The target was an ester cyclase from a Chloroflexota bacterium.

Target sequence: MTSAYRDSVERITKMFSTGDTSTAAAVLAPNYLDHQGLGEPVQGSGGFEDVVAAARRSYDELAVRIVDAVAEGDKIAVRLRWNGRRGGKAVVRETIDLLRLENGKVVEHWGSHLWTSEESAGGAPSQG

Starting nanobody, numbered sequentially along the chain: EVQLVESGGGLVQAGGSLRLSCVASGITIENDVLAWYRQPPGNERDWVATIFDTKTRYADSVKGRFTVSRDNAKNTLYLQMNSLEPEDTATYYCWDYWDYIWGQGTLVTVSS

Co-folded model of the target and the binder:
Amino acid sequence: MTSAYRDSVERITKMFSTGDTSTAAAVLAPNYLDHQGLGEPVQGSGGFEDVVAAARRSYDELAVRIVDAVAEGDKIAVRLRWNGRRGGKAVVRETIDLLRLENGKVVEHWGSHLWTSEESAGGAPSQG
Amino acid sequence: EVQLVESGGGLVQAGGSLRLSCVASGITIENDVLAWYRQPPGNERDWVATIFDTKTRYADSVKGRFTVSRDNAKNTLYLQMNSLEPEDTATYYCWDYWDYIWGQGTLVTVSS
Repeated sequence: MTSAYRDSVERITKMFSTGDTSTAAAVLAPNYLDHQGLGEPVQGSGGFEDVVAAARRSYDELAVRIVDAVAEGDKIAVRLRWNGRRGGKAVVRETIDLLRLENGKVVEHWGSHLWTSEESAGGAPSQG
Repeated sequence: EVQLVESGGGLVQAGGSLRLSCVASGITIENDVLAWYRQPPGNERDWVATIFDTKTRYADSVKGRFTVSRDNAKNTLYLQMNSLEPEDTATYYCWDYWDYIWGQGTLVTVSS
């Protein structure tokens, strides 16, 4: 079960990393609810597509990967690493994200920002 | 470094209007997801409105009265608040979605 949940999250991160959301309905339930959304919750594949578009508009060369994962019951918690570029500078951020699965599809998502580090004259991103 | 600086708050009578500004530096607001939040006295911070690309979203309590917009040339986010009610009294914050950065806030007081 843990590997199947991780596979679902990897498909989500791939949609962020590539911008190709054509398979969103295969991964997300029709009643999917993203509590973080875009400042307020979003729903369904359309809501998810809006979040992907927003992230990719904010940063070039966006790549998202799972750094850590813990699963129990119907939930998986992941630590995600987001890499991209803004204004020609490398940006790294990490988030913690909780997803609930039902019948092999993601039905809910909660997330929170952990930290952001941006390339500057003074330093490189400080976290691995 | 990303900075957001709000202004335009003040005292206004019910039924009046105000326009809040949020000047951004360290980001290009045209390509970003930006939001307004407000914190009524003694209460939690509530979402008001979000703008990204050409799309806008509003809390039910402000729909039809508030308009979020931006001026890309000035790198400034706006919140036009019309038909103000005493319940709109709050400190208003602009917020950068991606970096989780808040401005310092600007106080709006609506008297009855």

All structures and outcomes described here were computed, and none was measured in an experiment.

## Step 1: position 100

Changing Y to K at position 100, in the binder's CDR3, left predicted binding about the same. Lysine lay against the target's H113 as tyrosine had, so that contact apparently did not require a ring. The starting design remained the current lead.

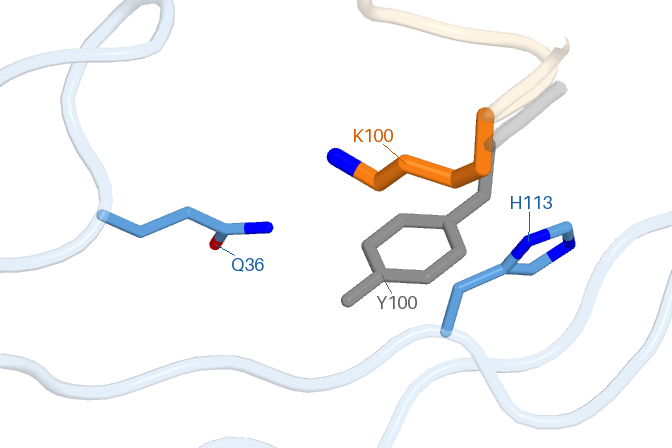
Y to K at position 100 near target Q36 and H113, with the old side chain gray, the new one orange and target residues blue. These views use one predicted model apiece and draw its polar contacts as dashes; the discussion ignores those that don't recur across predictions.

## Step 2: position 32

D to G at position 32, in CDR1, came out level with the current lead in the prediction and was not kept. The aspartate had hydrogen-bonded to the target's S58, which glycine only grazed. That bond seems to have been worth little, as often happens when water can replace a polar partner.

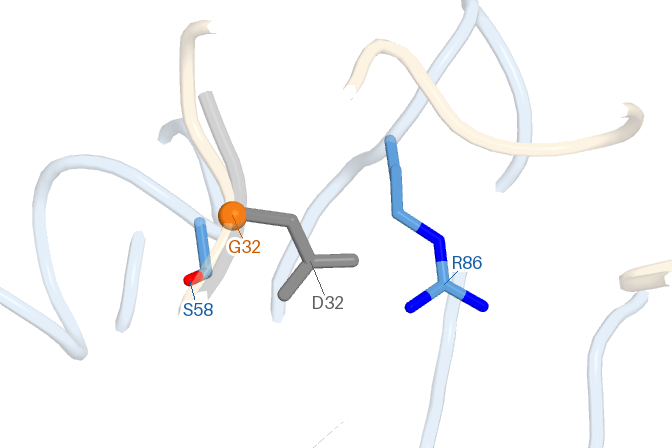
D to G at position 32, with target S58 and R86.

## Step 3: positions 53 and 98

Together, D to Q at position 53 and W to Q at position 98 were predicted to diminish binding. In CDR2, D53 had formed a salt bridge with the target's R57, while W98 in CDR3 had rested on target A55, Y59 and R93. Glutamine offers neither the charge nor the broad ring, so either loss could have mattered. The variant could not be placed reliably, leaving its contacts unknown.

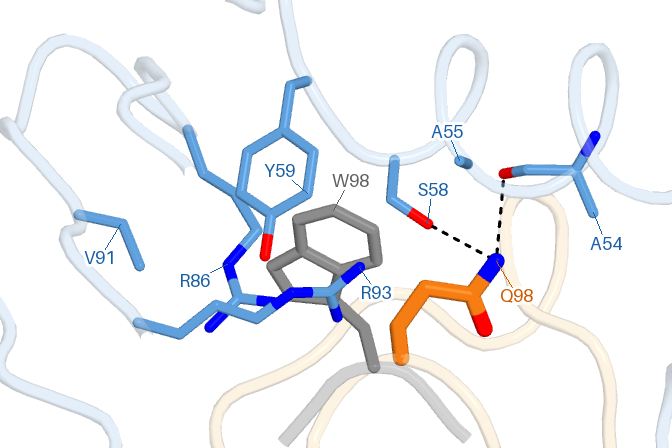
W to Q at position 98, with target residues including A55, Y59 and R93.

## Step 4: positions 57 and 98

The pairing of R to Y at position 57 with W to F at position 98 came out behind in the prediction. The binder's R57, in CDR2, had hydrogen-bonded to the backbone of target E40 and P41; tyrosine turned to target L38 and D50 instead. Phenylalanine kept the tryptophan's partners and also touched target A54 and S58. The lost backbone bonds or the smaller ring may have outweighed these new contacts.

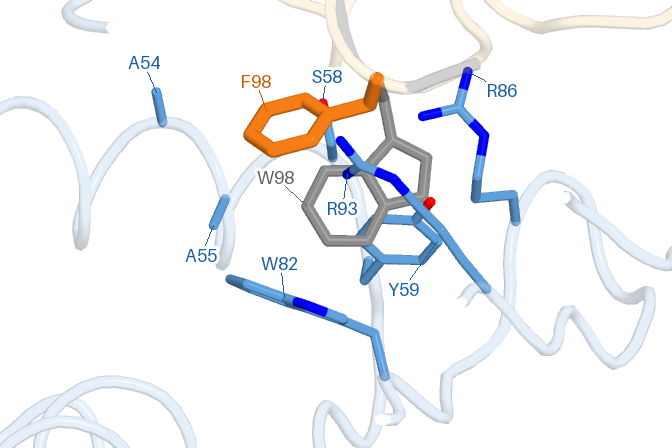
W to F at position 98, with target residues including A54, A55, S58, Y59 and R93.

## Step 5: positions 31 and 53

N to S at position 31, with D to E at position 53, was expected to reduce affinity. Glutamate preserved the salt bridge to the target's R57, but CDR1 loosened: serine lacked the main-chain pairing with target S58, and the binder's E30 and D32 lost their hydrogen bonds to the same helix. Either change might have disturbed how the loops sat there.

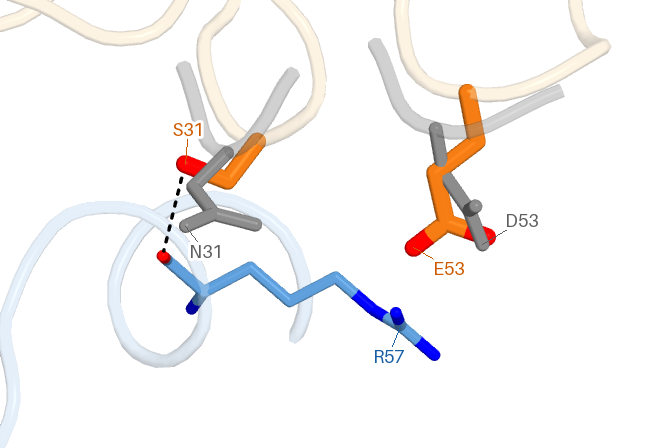
N to S at position 31 and D to E at position 53, beside target R57.

## Step 6: positions 32 and 52

With D to H at position 32 and F to R at position 52, the design came out far behind in the prediction. No trustworthy model of the complex emerged. In CDR2, F52 had covered target L38, D50 and A54, a largely nonpolar patch where burying arginine's charge could be costly. The bond from binder D32 to target S58 had looked dispensable in step 2, though a bulky histidine might have caused trouble of its own.

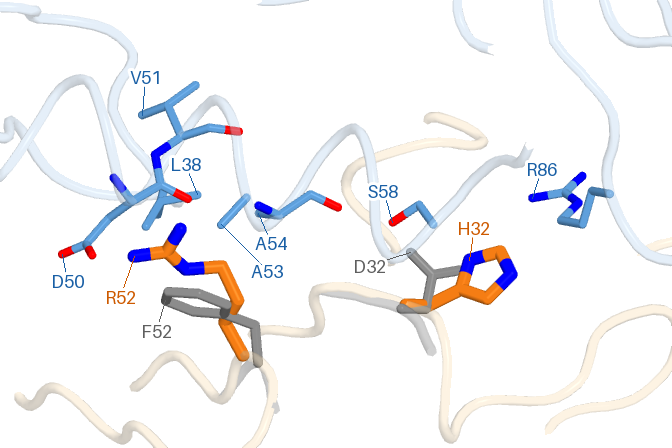
F to R at position 52 and D to H at position 32, laid onto the earlier design's pose, with target residues including L38, D50, A54 and S58.

## Step 7: position 31

Expected affinity hardly moved on changing N to G at position 31, and the current lead stood. Asparagine had leaned on the target's R57 and bonded through its backbone to target S58, whereas glycine scarcely reached either. The neighboring binder E30 also lost its backbone bond, suggesting that this stretch of CDR1 contributed little.

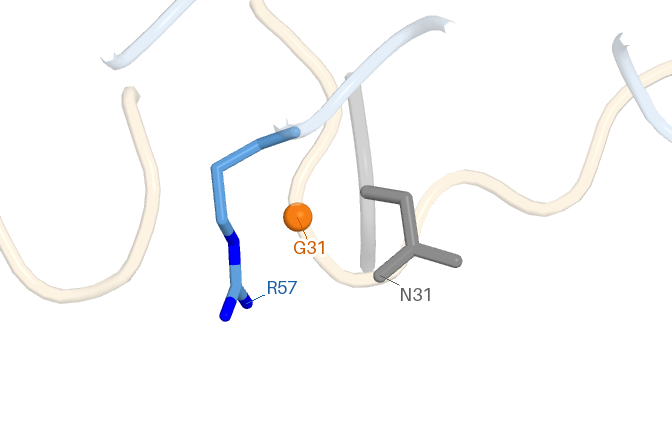
N to G at position 31, beside target R57.

## Step 8: position 100

Y to R at position 100 made no appreciable difference to predicted binding and was set aside. Arginine kept the contact with the target's H113, as lysine had. Salt bridges also appeared from the binder's D32 and D96 to target R86, a reminder that extra ion pairs in a model need not bring a net gain.

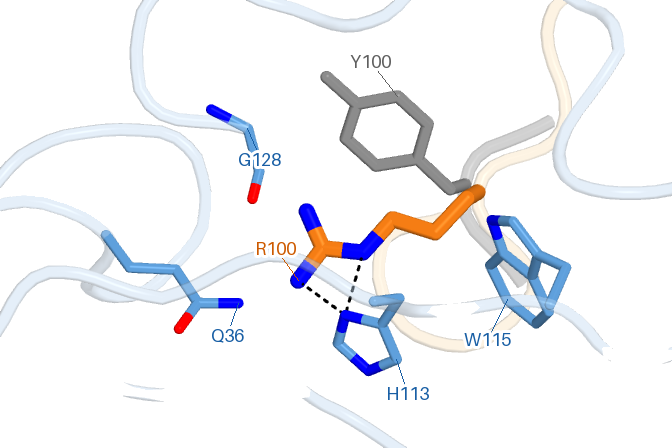
Y to R at position 100, with target residues including Q36, H113 and W115.

## Step 9: positions 99 and 100

Combining D to R at position 99 with Y to F at position 100 was predicted to diminish binding. The binder's D99 had hydrogen-bonded to target Y59 and paired with target R86. Arginine found a salt bridge to target E118 but put a positive charge beside R86. Phenylalanine still touched target H113, so repulsion is a plausible explanation, although the charge reversal was not tested alone.

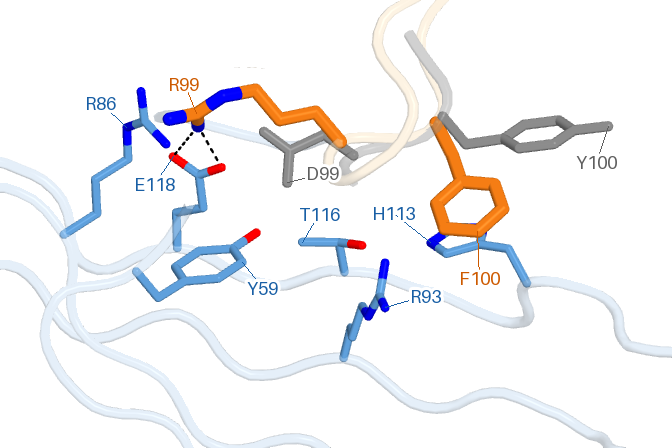
D to R at position 99 and Y to F at position 100, with target residues including Y59, R86, H113 and E118.

## Step 10: positions 33 and 96

V to Y at position 33 and D to E at position 96 finished roughly even with the current lead in the prediction, and neither was kept. In CDR1, valine had nestled against target L38 and A54, while tyrosine merely brushed target V42. In CDR3, the longer glutamate made a salt bridge to target R86, which aspartate had hardly reached. A loss and a gain may have cancelled.

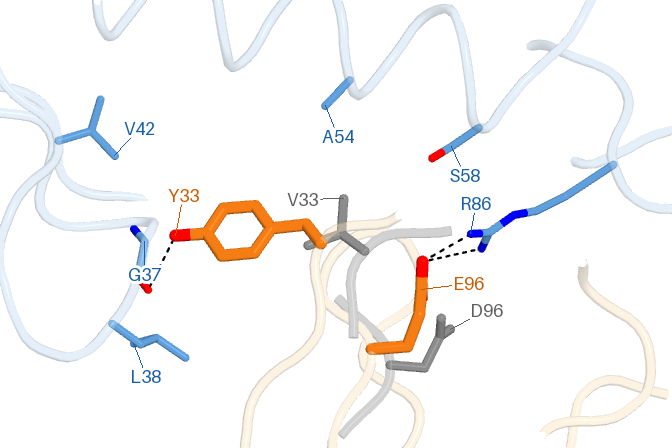
V to Y at position 33 and D to E at position 96, with target residues including L38, V42, A54 and R86.

## Step 11: position 97

Y to H at position 97, in CDR3, was predicted to boost binding, and this variant became the current lead. Histidine retained the hydrogen bond to the backbone of target G37 and the contact with target L38, but no longer pressed against G37. The binder's Y100 gained a bond to the backbone of target G111, while its E30 and D32 lost their bonds to the target. Perhaps the smaller, more polar ring let CDR3 settle more comfortably.

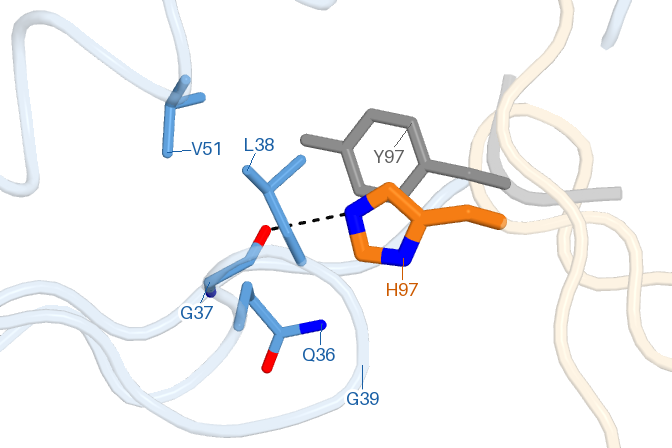
Y to H at position 97, with target residues including Q36, G37 and L38.

## Step 12: position 50

Changing T to L at position 50, in CDR2, was expected to reduce affinity sharply. Threonine had hydrogen-bonded to the backbone of the target's L38; leucine could only lie against that residue. The bond from binder Y100 to target G111 disappeared too. A larger, greasy side chain probably crowded the target loop and left a backbone group without its partner.

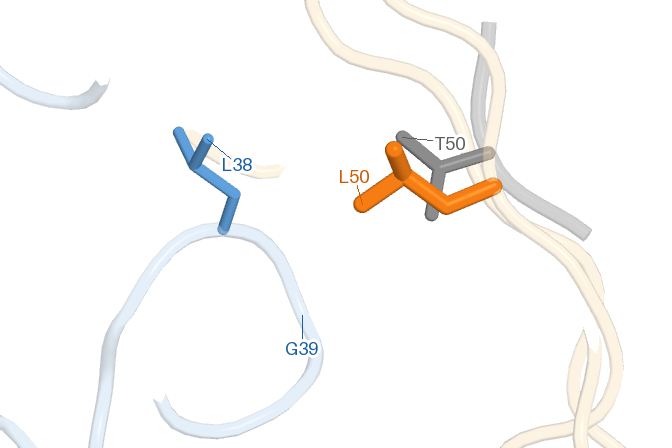
T to L at position 50, beside target L38 and G39.

## Step 13: positions 50 and 97

T to M at position 50, together with H to T at position 97, came out far behind in the prediction. The old side chains had bonded to the target backbone at L38 and G37, respectively, and the variant's placement was too uncertain to show what replaced those bonds. Methionine, like leucine, adds bulk and lacks a hydroxyl, but the shorter side chain at position 97 may also have contributed.

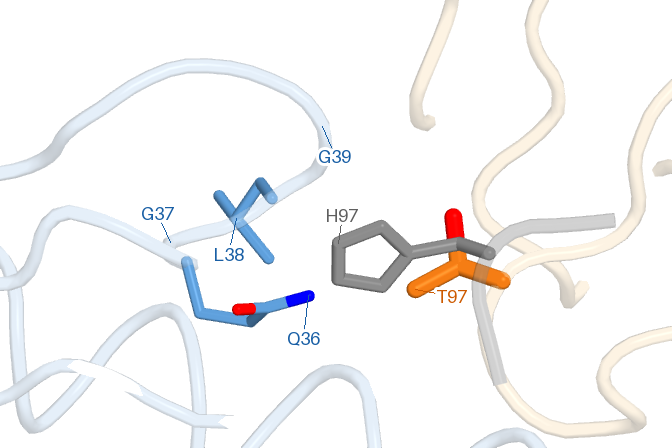
H to T at position 97, with target Q36, G37, L38 and G39.

## Step 14: position 53

On its own, D to E at position 53 was predicted to diminish binding. Both acids lay against the target's R57 and formed a salt bridge with it, and contacts were even gained elsewhere, so the contacts do not explain the result. Taken with step 5, it suggests that the shorter, less flexible aspartate suited this site better.

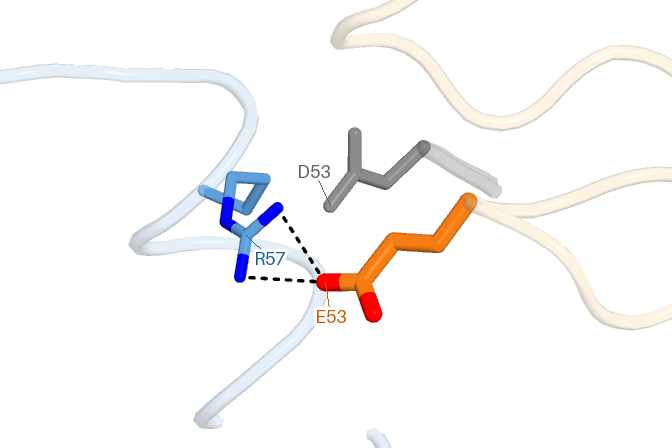
D to E at position 53, beside target R57.

## Step 15: positions 57 and 100

The combination of R to G at position 57 and Y to W at position 100 was expected to reduce affinity greatly. The binder's R57 had only skimmed target L38 and E40 in the current lead, though glycine could have loosened CDR2. Tryptophan still touched target H113 but lost the tyrosine's hydrogen bonds to target Q36 and G111. Binder Y37 and H97 also lost their bonds to the target backbone at G39 and G37, suggesting a wider disturbance.

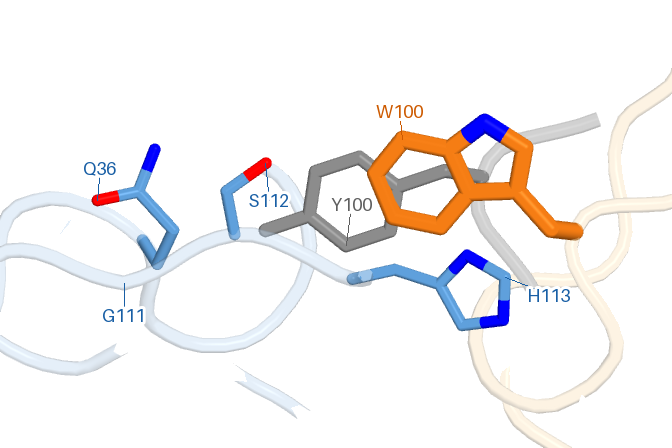
Y to W at position 100, with target Q36, G111, S112 and H113.

## Step 16: positions 31 and 52

N to L at position 31 and F to W at position 52 came out ahead in the prediction, and both joined H97 in the current lead. Leucine gave up a hydrogen bond to the target's R57 but still lay along it, and its main chain paired with that of target S58. Phenylalanine had by now been resting only on target A54, whereas tryptophan spread over target L38, D50, A53 and A54. Fuller coverage of this patch or a better-seated CDR1 could explain the gain.

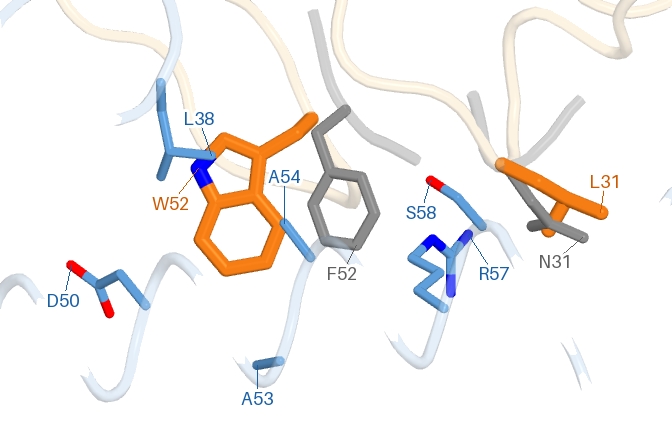
F to W at position 52 and N to L at position 31, with target L38, D50, A53, A54, R57 and S58.

## Step 17: positions 97 and 100

Reverting H to Y at position 97 while changing Y to Q at position 100 was predicted to diminish binding. Tyrosine again pressed on the target's G37, undoing the change favored in step 11. Glutamine stayed against target H113 but lacked the bond to the backbone of target G111. Each may have carried part of the cost.

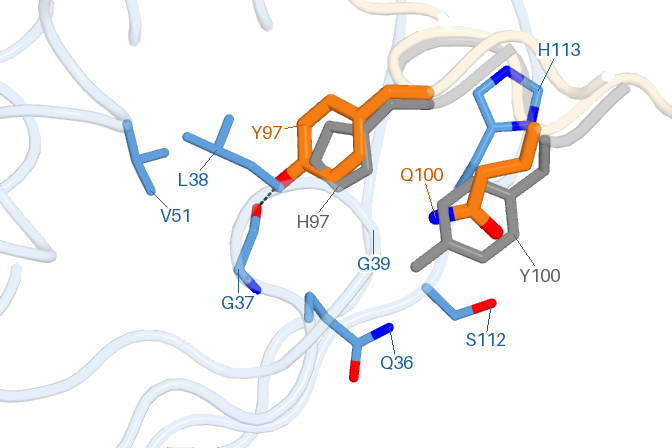
H to Y at position 97 and Y to Q at position 100, with target residues including G37, L38 and H113.

## Step 18: positions 97 and 100

H to R at position 97, with Y to E at position 100, was expected to enhance affinity greatly, and both changes entered the current lead. Arginine left target L38 but kept the bond to the backbone of target G37, and it now lay against and hydrogen-bonded to target Q36. Glutamate exchanged the bond to target G111 for bonds to target Q36, S112 and the backbone of H113.

Nearby, the backbone of binder D99 also bonded to target H113, and binder W95 met target G39. This polar network apparently outweighed the new arginine's proximity to the target's positively charged R93, as well as binder W52's lost contact with target A54. Neither change was tested alone, so the credit belongs to the pair.

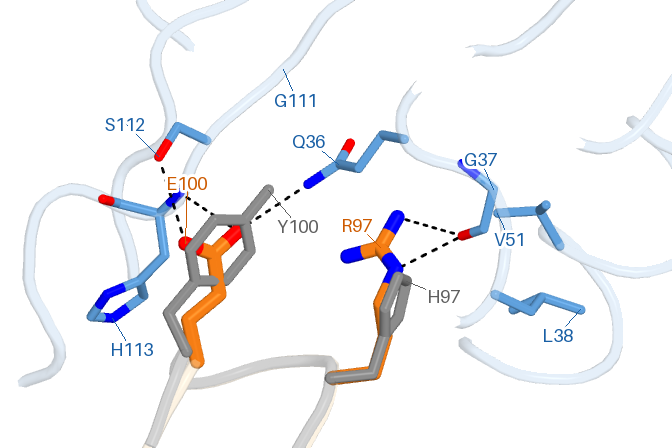
Y to E at position 100 and H to R at position 97, with target residues including Q36, G37, S112 and H113.

## Step 19: position 99

D to E at position 99 left expected affinity essentially unchanged, so the current lead kept its aspartate. Glutamate maintained the salt bridge to the target's R86 and rested on target H113 and T116, though without the hydrogen bond to T116. Unlike position 53, this site seemed to accept either length of acid.

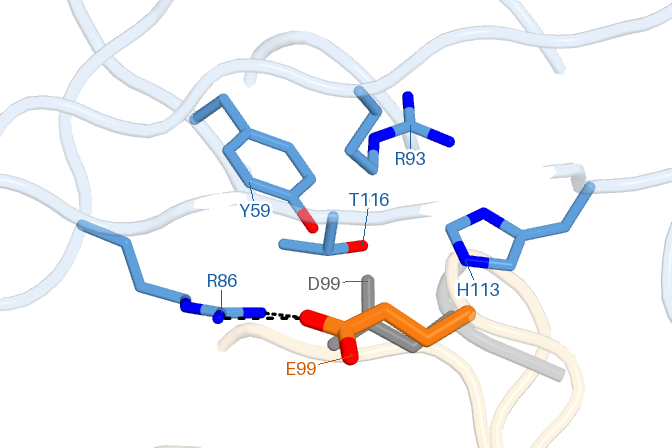
D to E at position 99, with target residues including R86, H113 and T116.

## The final design

The best design was the one from step 18, which came out far ahead of the start in the prediction and had a confidently modelled interface. It carried N to L at position 31, F to W at position 52, Y to R at position 97 and Y to E at position 100.

Final sequence: EVQLVESGGGLVQAGGSLRLSCVASGITIELDVLAWYRQPPGNERDWVATIWDTKTRYADSVKGRFTVSRDNAKNTLYLQMNSLEPEDTATYYCWDRWDEIWGQGTLVTVSS

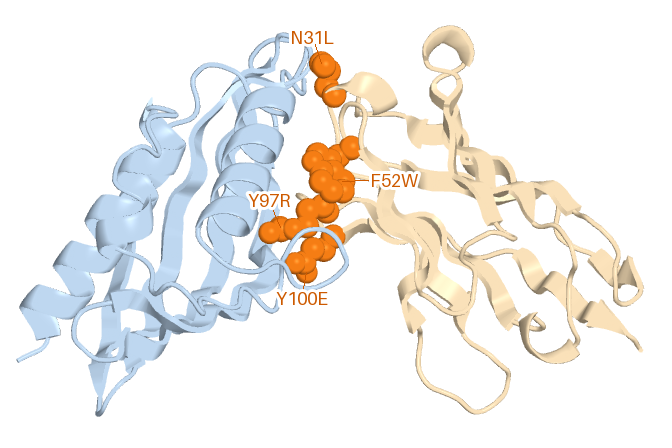
The whole final complex, with the target pale blue, the binder pale orange and the side chains that differ from the start as orange spheres.

## What this target wants from a binder

The predictions favored a binder that hydrogen-bonded to the backbone of the target loop from G37 to P41, using its own Y37, T50, R57 and R97. Position 50 appeared to need a small, hydroxyl-bearing side chain. In CDR3, the largest gain came with arginine at 97 and glutamate at 100, which together engaged target Q36, S112 and H113.

Along the target helix, the favored design placed tryptophan at binder position 98 and leucine at 31, with another tryptophan at 52 against target L38, although their separate contributions were never isolated. Acids faced the target's arginines: specifically aspartate at binder position 53 for R57, and either acid at position 99 for R86. Binder positions 31 and 32 each tolerated glycine.

The predictions argued against a bulky nonpolar residue at position 50 and a longer acid at 53. On the less direct evidence of paired changes, they also favored avoiding arginine at 52 or 99, tryptophan at 100, and any of the tested replacements for the binder's R57 or W98.